Reshaping a nanobody against a Bacillus ParB/Sulfiredoxin domain-containing protein

A proline in a helix presents its rigid, nonpolar ring at the site studied here. It belongs to our target, a ParB/Sulfiredoxin domain-containing protein from Bacillus, and the binder is a nanobody. All structures and outcomes below come from computation, not from measurements of affinity.

The target sequence, possibly a single domain: MELEEKLEIIGLTPEEATGAAALDFLCYKEELSPRYLGAELINLEQLIGTYRSNECNSSTTWISYLEQARKGLFFNTYKNNKSDFARFLSNPTQEEADQHGLPEVVKTEDGYLIYGGGKHRLTTGKILGLQHAYVNVYE

The starting nanobody: QVQLQESGGGLVQAGGSLRLSCKASGITFSNYAMTWYRQAPGKERELVALIITASNSSTVDSVKGRFTISRDNVQNTVYLEMNNLKPEDTAVYYCNARDLFRPGQYWGQGTQVTVSS

Co-folded model of the target and the binder:
């Protein structure tokens, strides 16, 4: 409800908040017929938005997209242990990958879009300025 | 319709102090991250300090301990308290407002700070 209350709950530093707010976010509206390509390590700089178009519009940002995903155990836990979350996101153990499933993205000519699962993990990684994620890629 | 107006700049001797203000209108001020940048002649604009809530702010290392950023959400104003000024702080100081939940940002016109040796 109150902005200050939301920001305290999310726990962003000023650098994280302003950096994330400056990032572009693409709410993708065109239909794709993607097929699975395989698991890859991707650069989160190339994660440009979401294919889940019913969850966004032209005013959506990475921060507002995280807010819609609800504050989860993942964000608060991994914010407090950023290096372990970076490892979890980019190099999960087999057990972690089996338990949580890999995040899913679709590759387009302009970059990657969130597709299917892993919205909270990918959005959190993007906001925190993490560099890489190990994901299932569709195209 | 959105306006950011900086004030408080001027000429000051090294070791002196200035307080910059940036008054905002036309926005819901508490929704905005407020940032001070500066640009010296012939250099790129650089970040100086930023604040997202009254209790959550930071300054860059080169001004840490000398500059303090603060905000007053009742007066819709962000401040930069500058102490122990050095000639290298000479620049035009710009106020920036960035919405945390929507795309967009606004810039002020800038205020000149000149620190003489």
């Amino acid at each position: 409800m109150e902005l200050e209350e939301k920001l305290e709950i999310i726990g962003l530093t000023p650098e994280e908040a302003t950096g994330a707010a400056a990032l572009d976010f693409l709410c993708y509206k065109e239909e794709l017929s993607p097929r699975y390509l395989g698991a890859e390590l991707i650069n989160l700089e190339q994660l440009i938005g979401t294919y889940r178009s019913n969850e966004c519009n032209s005013s959506t940002t990475w921060i507002s997209y995280l807010e819609q995903a609800r504050k989860g155990l993942f964000f608060n836990t991994y914010k407090n242990n950023k290096s372990d979350f970076a490892r979890f996101l980019s190099n999960p153990t087999q057990e972690e990958a089996d338990q949580h499933g890999l995040p899913e993205v679709v590759k387009t000519e302009d970059g990657y879009l969130i597709y299917g699962g892993g919205k909270h993990r990918l959005t959190t990684g993007k906001i925190l300025g993490l560099q890489h994620a190990y994901v299932n890629v569709y195209e | 319709q959105v306006q950011l107006q900086e004030s408080g700049g001027g000429l000051v001797q090294a070791g002196g102090s200035l307080r910059l203000s940036c008054k905002a209108s036309g926005i819901t001020f508490s929704n905005y991250a407020m940032t001070w940048y500066r640009q010296a002649p012939g250099k790129e604009r650089e970040l100086v300090a930023l604040i997202i809530t009254a209790s959550n702010s930071s300054t860059v290392d080169s001004v840490k301990g000398r500059f303090t950023i603060s905000r007053d959400n009742v007066q819709n104003t962000v401040y930069l308290e500058m102490n122990n000024l050095k000639p290298e702080d000479t620049a035009v100081y710009y106020c920036n407002a960035r919405d945390l939940f929507r795309p967009g940002q606004y810039w002020g016109q800038g205020t000149q700070v000149t620190v003489s040796s």

Numbering runs sequentially along each chain, not by an antibody scheme. Initially, the binder's CDR2 lies over target Pro14 and Glu15, while CDR3 reaches target Leu3, Leu7, Ala21 and the stretch from Ser59 to Glu67. Each variant makes substitutions in the best binder so far, called the parent.

We begin with L50M/I52Y/L100M. Binder Leu50 rests on target Pro14 and Glu15, Ile52 on target Pro14 and Ala17, and Leu100 on target Leu7 and Ala17. The combination tends to worsen predicted binding greatly. No reliable pose emerges, so crowding by the larger tyrosine is only a guess.

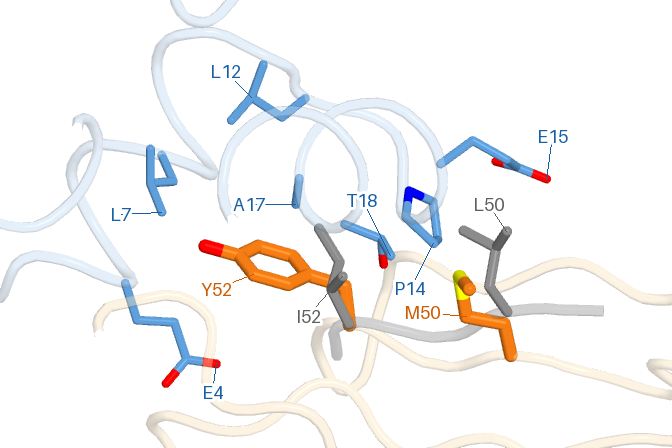
I52Y and L50M near target Pro14, Glu15 and Ala17, with old side chains gray, new ones orange and target residues blue. Each close-up shows one of several predicted models, with close polar atoms joined by dashes; the discussion ignores those that don't recur across predictions.

N31D/A54D changes binder residues that only graze target Leu3 and Glu4, respectively. Relative to the parent, it is predicted to benefit binding, and both substitutions carry forward. Asp31 lightly touches the target's first residues, and Asp54 has no steady partner. The pose shifts, giving up hydrogen bonds from binder Asn56 and Ser58 while bringing Leu47, Leu50 and Ile52 against target Ala22, Ala21 and Thr18, respectively. This packing may explain the gain, but neither aspartate can be credited alone.

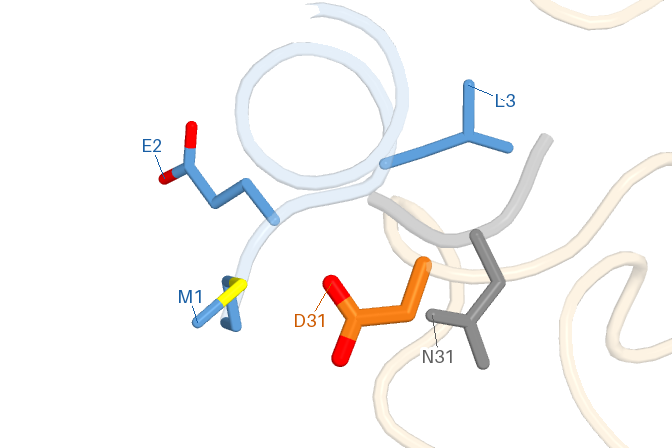
N31D beside target Met1, Glu2 and Leu3.

Next is D99T/P103V/Q105N. Binder Asp99 has no lasting contact, Pro103 skims target Asn57, Ser59, Thr60 and Ser64, and Gln105 hydrogen-bonds to the backbone of target Ser58. In the model, this variant falls far short of the parent and cannot be placed confidently. The shorter asparagine may fail to reach that backbone.

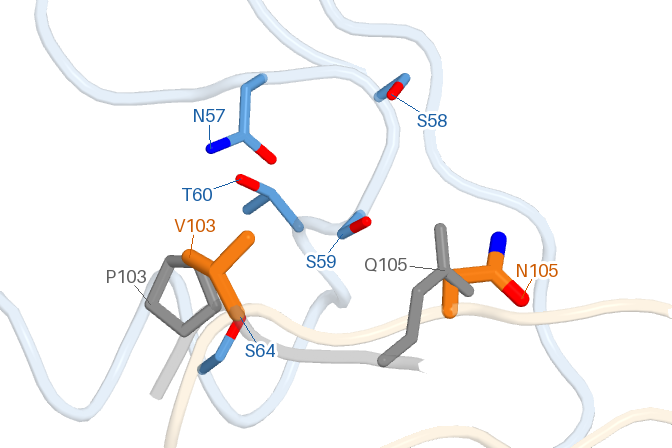
P103V and Q105N by the target loop from Asn57 to Thr60.

Consider I52L/F101I/P103Y. Binder Ile52 contacts target Leu3, Pro14, Ala17 and Thr18; Phe101 sits among target Leu3, Lys6, Leu7, Ile10, Ile63 and Glu67; and Pro103 skims the target loop. Predicted binding worsens sharply, with no dependable pose. Isoleucine may cover too little of the largely nonpolar patch under the phenyl ring.

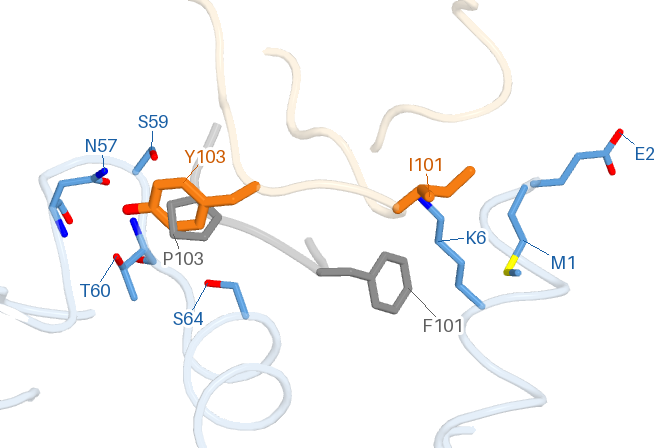
F101I and P103Y overlaid on the parent's pose, near target Lys6, Ser59 and Ser64.

L50R/N56D/F101W replaces the same phenylalanine, along with binder Leu50, on target Thr18 and Ala21, and Asn56, on target Pro14. It is expected to be strongly detrimental to binding. The model settles on no clear arrangement. New charges against mostly nonpolar surface, or an oversized ring, could be responsible.

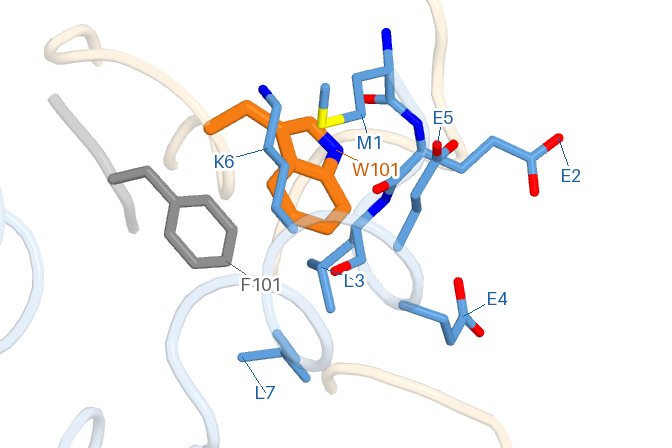
F101W overlaid on the parent's pose, beside target Leu3, Lys6 and Leu7.

In Y32R/S58Q/L100Y, the outgoing Tyr32 and Ser58 brush target Leu3 and Thr18, while Leu100 lies against target Ala21 and Ile63. The variant underperforms the parent by a wide computed margin. Tyr100 reaches target Leu3, Leu7 and Ala17 and hydrogen-bonds to Thr18, but the pose shifts, and binder Leu47 and Leu50 leave target Ala22 and Ala21. The tyrosine's new contacts may come at the cost of more useful packing.

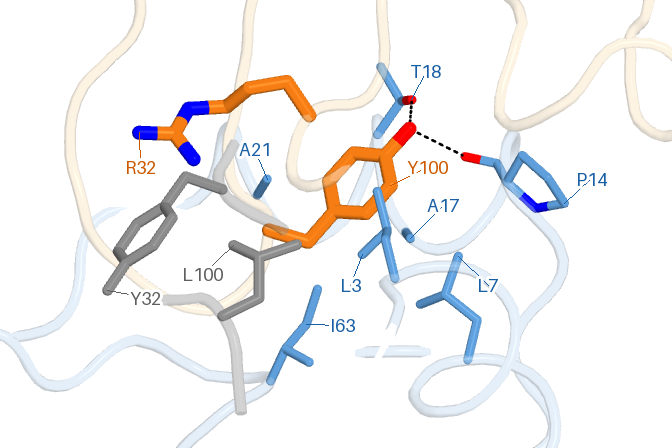
L100Y and Y32R with target Leu3, Leu7, Thr18 and Ile63.

Now take R98K/D99N/P103I. Binder Arg98 leans on target Thr61, Asp99 lacks a steady partner, and Pro103 skims the loop. Predicted binding improves, and this becomes the parent. Lys98 keeps the Thr61 contact and hydrogen-bonds to the backbone of target Ala21, Ile103 settles against target Ser59 and Ser64, and Asn99 remains unengaged. Elsewhere, binder Asp31 gains a salt bridge to target Lys6. Plausibly, lysine's amine suits a backbone carbonyl, and isoleucine fills space that proline leaves open.

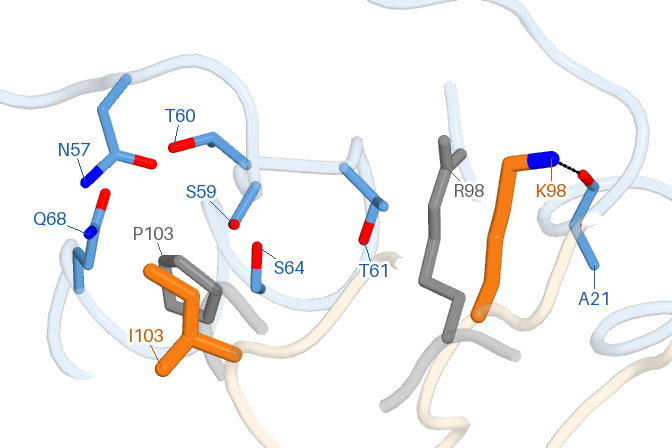
P103I and R98K with target Ala21, Ser59, Thr61 and Ser64.

K98R/I103P restores the earlier residues at those contacts with target Ala21, Thr61, Ser59 and Ser64, while keeping binder Asn99. It is predicted to be highly detrimental to binding. The pose moves, Arg98 retains only target Thr61, and Pro103 meets target Ser59 and Thr60. D99N alone therefore seems insufficient: the advantage depends on Lys98, Ile103 or both.

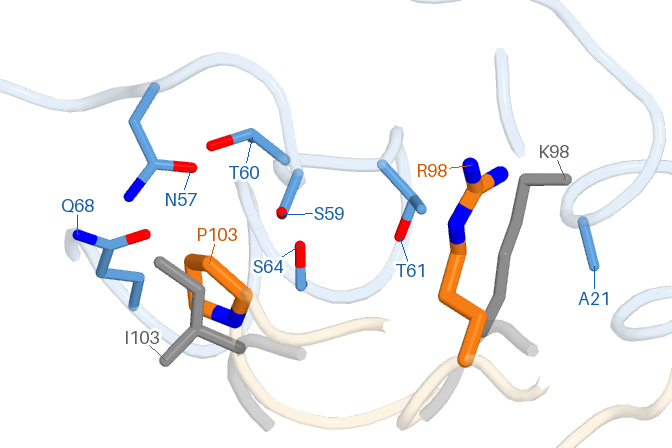
I103P and K98R with target Ala21, Ser59, Thr60 and Thr61.

D31T/I52M/I103V alters the binder's salt bridge to target Lys6 and its packing against target Pro14, Ser59 and Ser64. As modelled, the variant does far worse than the parent and has no trustworthy pose. Threonine cannot supply the charge, and valine may be too short to fill the space by the loop.

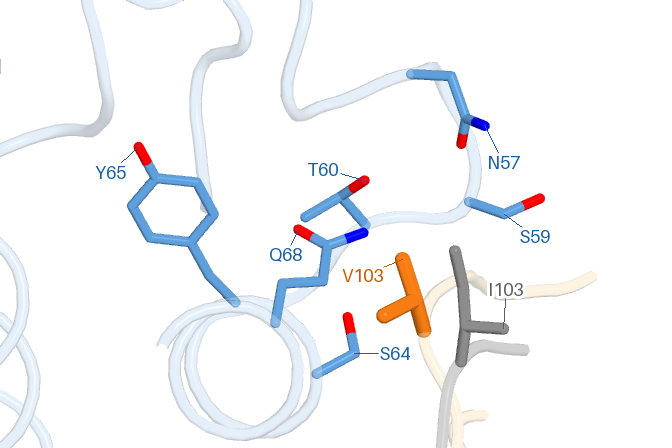
I103V overlaid on the parent's pose, near target Ser59, Thr60 and Ser64.

Consider S58R/F101L, where binder Ser58 grazes target Thr18 and Phe101 covers target Leu3, Lys6, Leu7 and Ile10. It tends to worsen predicted binding. Arg58 now lies against Thr18, but Leu101 misses Ile10, and binder Ile52 and Ile103 lose target Pro14 and Ser64. Leucine appears to preserve the ring's hydrophobic character without its reach.

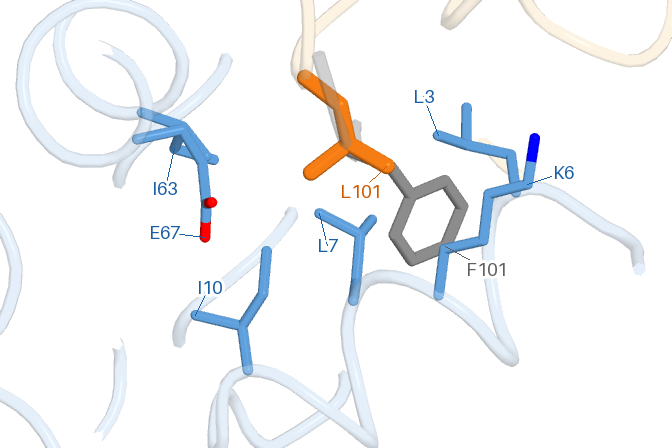
F101L among target Leu3, Lys6, Leu7 and Ile10.

D31N/A33W/F101M replaces the aspartate paired with target Lys6, an alanine just touching target Ala21, and the phenylalanine on the target's first helix. The expected effect on binding is severely detrimental. Without a reliable pose, we cannot separate the lost charge, the added bulk and the missing phenyl ring.

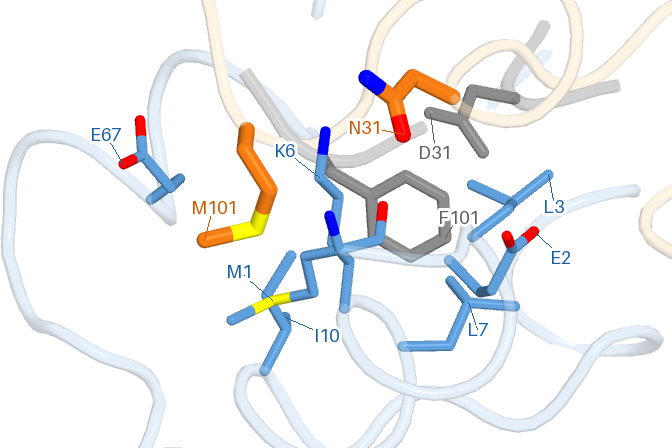
F101M and D31N near target Leu3, Lys6 and Ile10.

L100F/F101D changes neighbours that both contact target Leu3, with Phe101 extending to target Lys6, Leu7 and Ile10. The binder is computed to trail the parent badly, and its placement is uncertain. Even with a lysine nearby, burying a carboxylate among nonpolar side chains is probably costly.

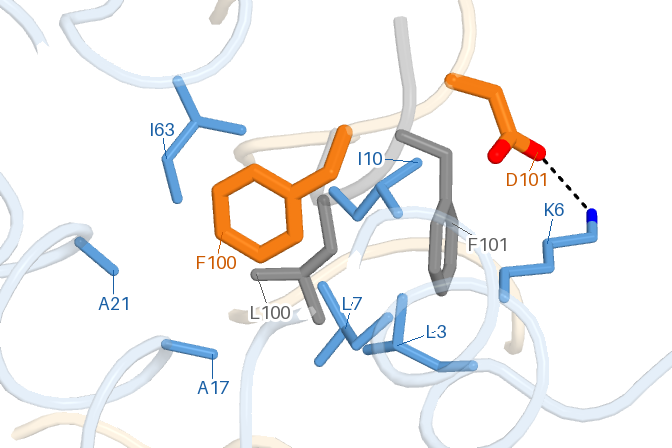
F101D and L100F with target Leu3, Lys6, Leu7 and Ile63.

Turn to N56S/S58E/L100K. Binder Asn56 rests on target Pro14, Ser58 brushes target Thr18, and Leu100 contacts target Leu3. Predicted binding drops steeply, and no convincing pose appears. Lysine may be poorly accommodated on that hydrophobic surface, though the CDR2 substitutions could contribute.

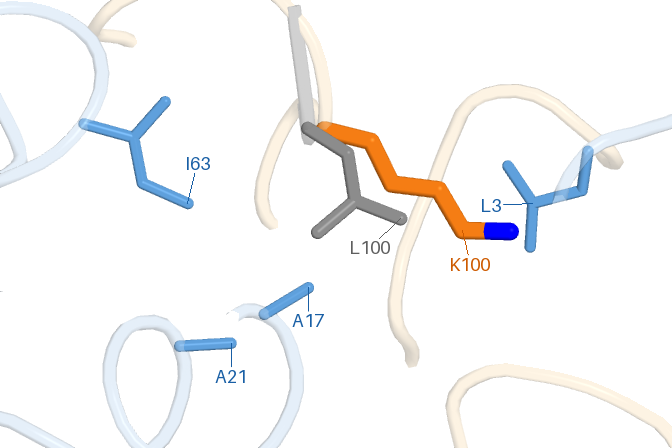
L100K overlaid on the parent's pose, near target Leu3, Ala17, Ala21 and Ile63.

F101Q/I103Q exchanges the binder side chains lying on the target's first helix and on its Ser59 and Ser64. Relative to the parent, it is predicted to be very detrimental to binding. The pose is unresolved, but flexible polar amides are probably poor replacements for nonpolar packing.

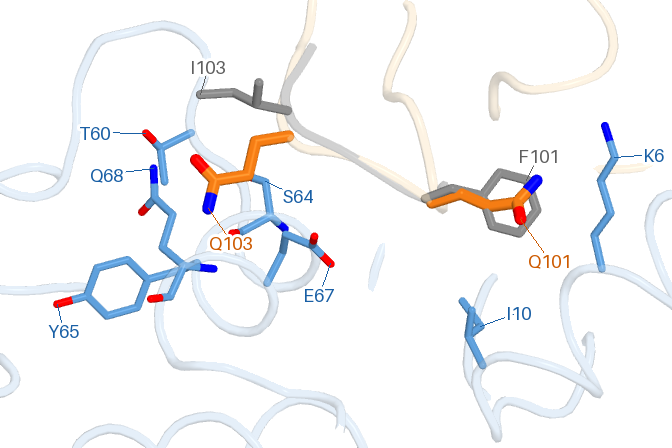
F101Q and I103Q overlaid on the parent's pose, near target Lys6, Ile10 and Ser64.

In S30T/I103L, the outgoing Ser30 grazes target Leu3, and Ile103 contacts target Ser59 and Ser64. The variant underperforms the parent in the prediction. Thr30 remains marginal, while Leu103 keeps both serines and adds target Thr60. These contacts do not explain the decline.

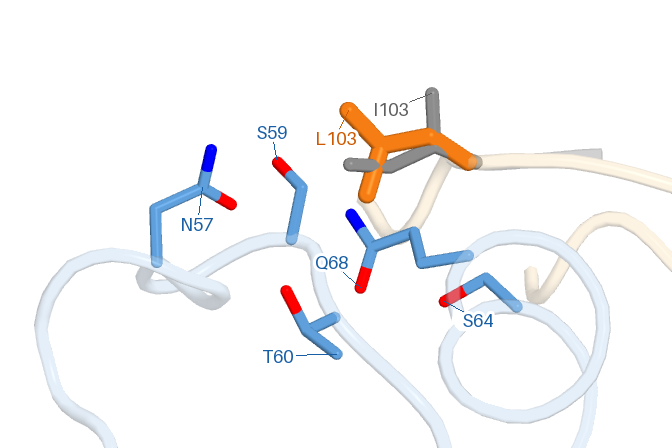
I103L beside target Ser59, Thr60 and Ser64.

The best design overall carries N31D/A54D/R98K/D99N/P103I. It is predicted to bind far better than the start, with moderate confidence in the modelled interface.

Its sequence: QVQLQESGGGLVQAGGSLRLSCKASGITFSDYAMTWYRQAPGKERELVALIITDSNSSTVDSVKGRFTISRDNVQNTVYLEMNNLKPEDTAVYYCNAKNLFRIGQYWGQGTQVTVSS

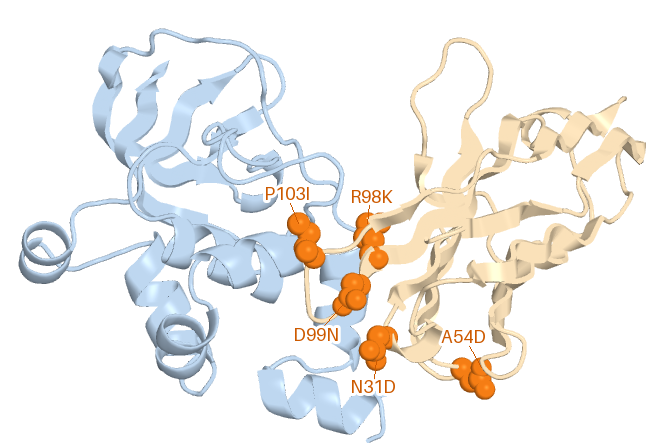
The whole final complex, with the target pale blue, the binder pale orange and side chains that differ from the start as orange spheres.

The predictions favor a hydrophobic CDR3 tip, with binder Leu100 on target Leu3 and Phe101 spanning target Leu3, Lys6, Leu7 and Ile10. Every variant replacing either fares worse, although none changes one alone. Around this tip they favor Lys98 as a hydrogen-bond donor to the backbone of target Ala21, Ile103 against target Ser59 and Ser64, Gln105 along the target loop, and an acidic residue at binder position 31 facing target Lys6. Binder Leu47, Leu50 and Ile52 supply medium-sized aliphatic side chains for the target surface from Pro14 to Ala22. With the caution that substitutions come in groups, the predictions argue against charged or polar residues at these nonpolar contacts, against larger aromatics in their place, and against assuming that more contacts make a better design.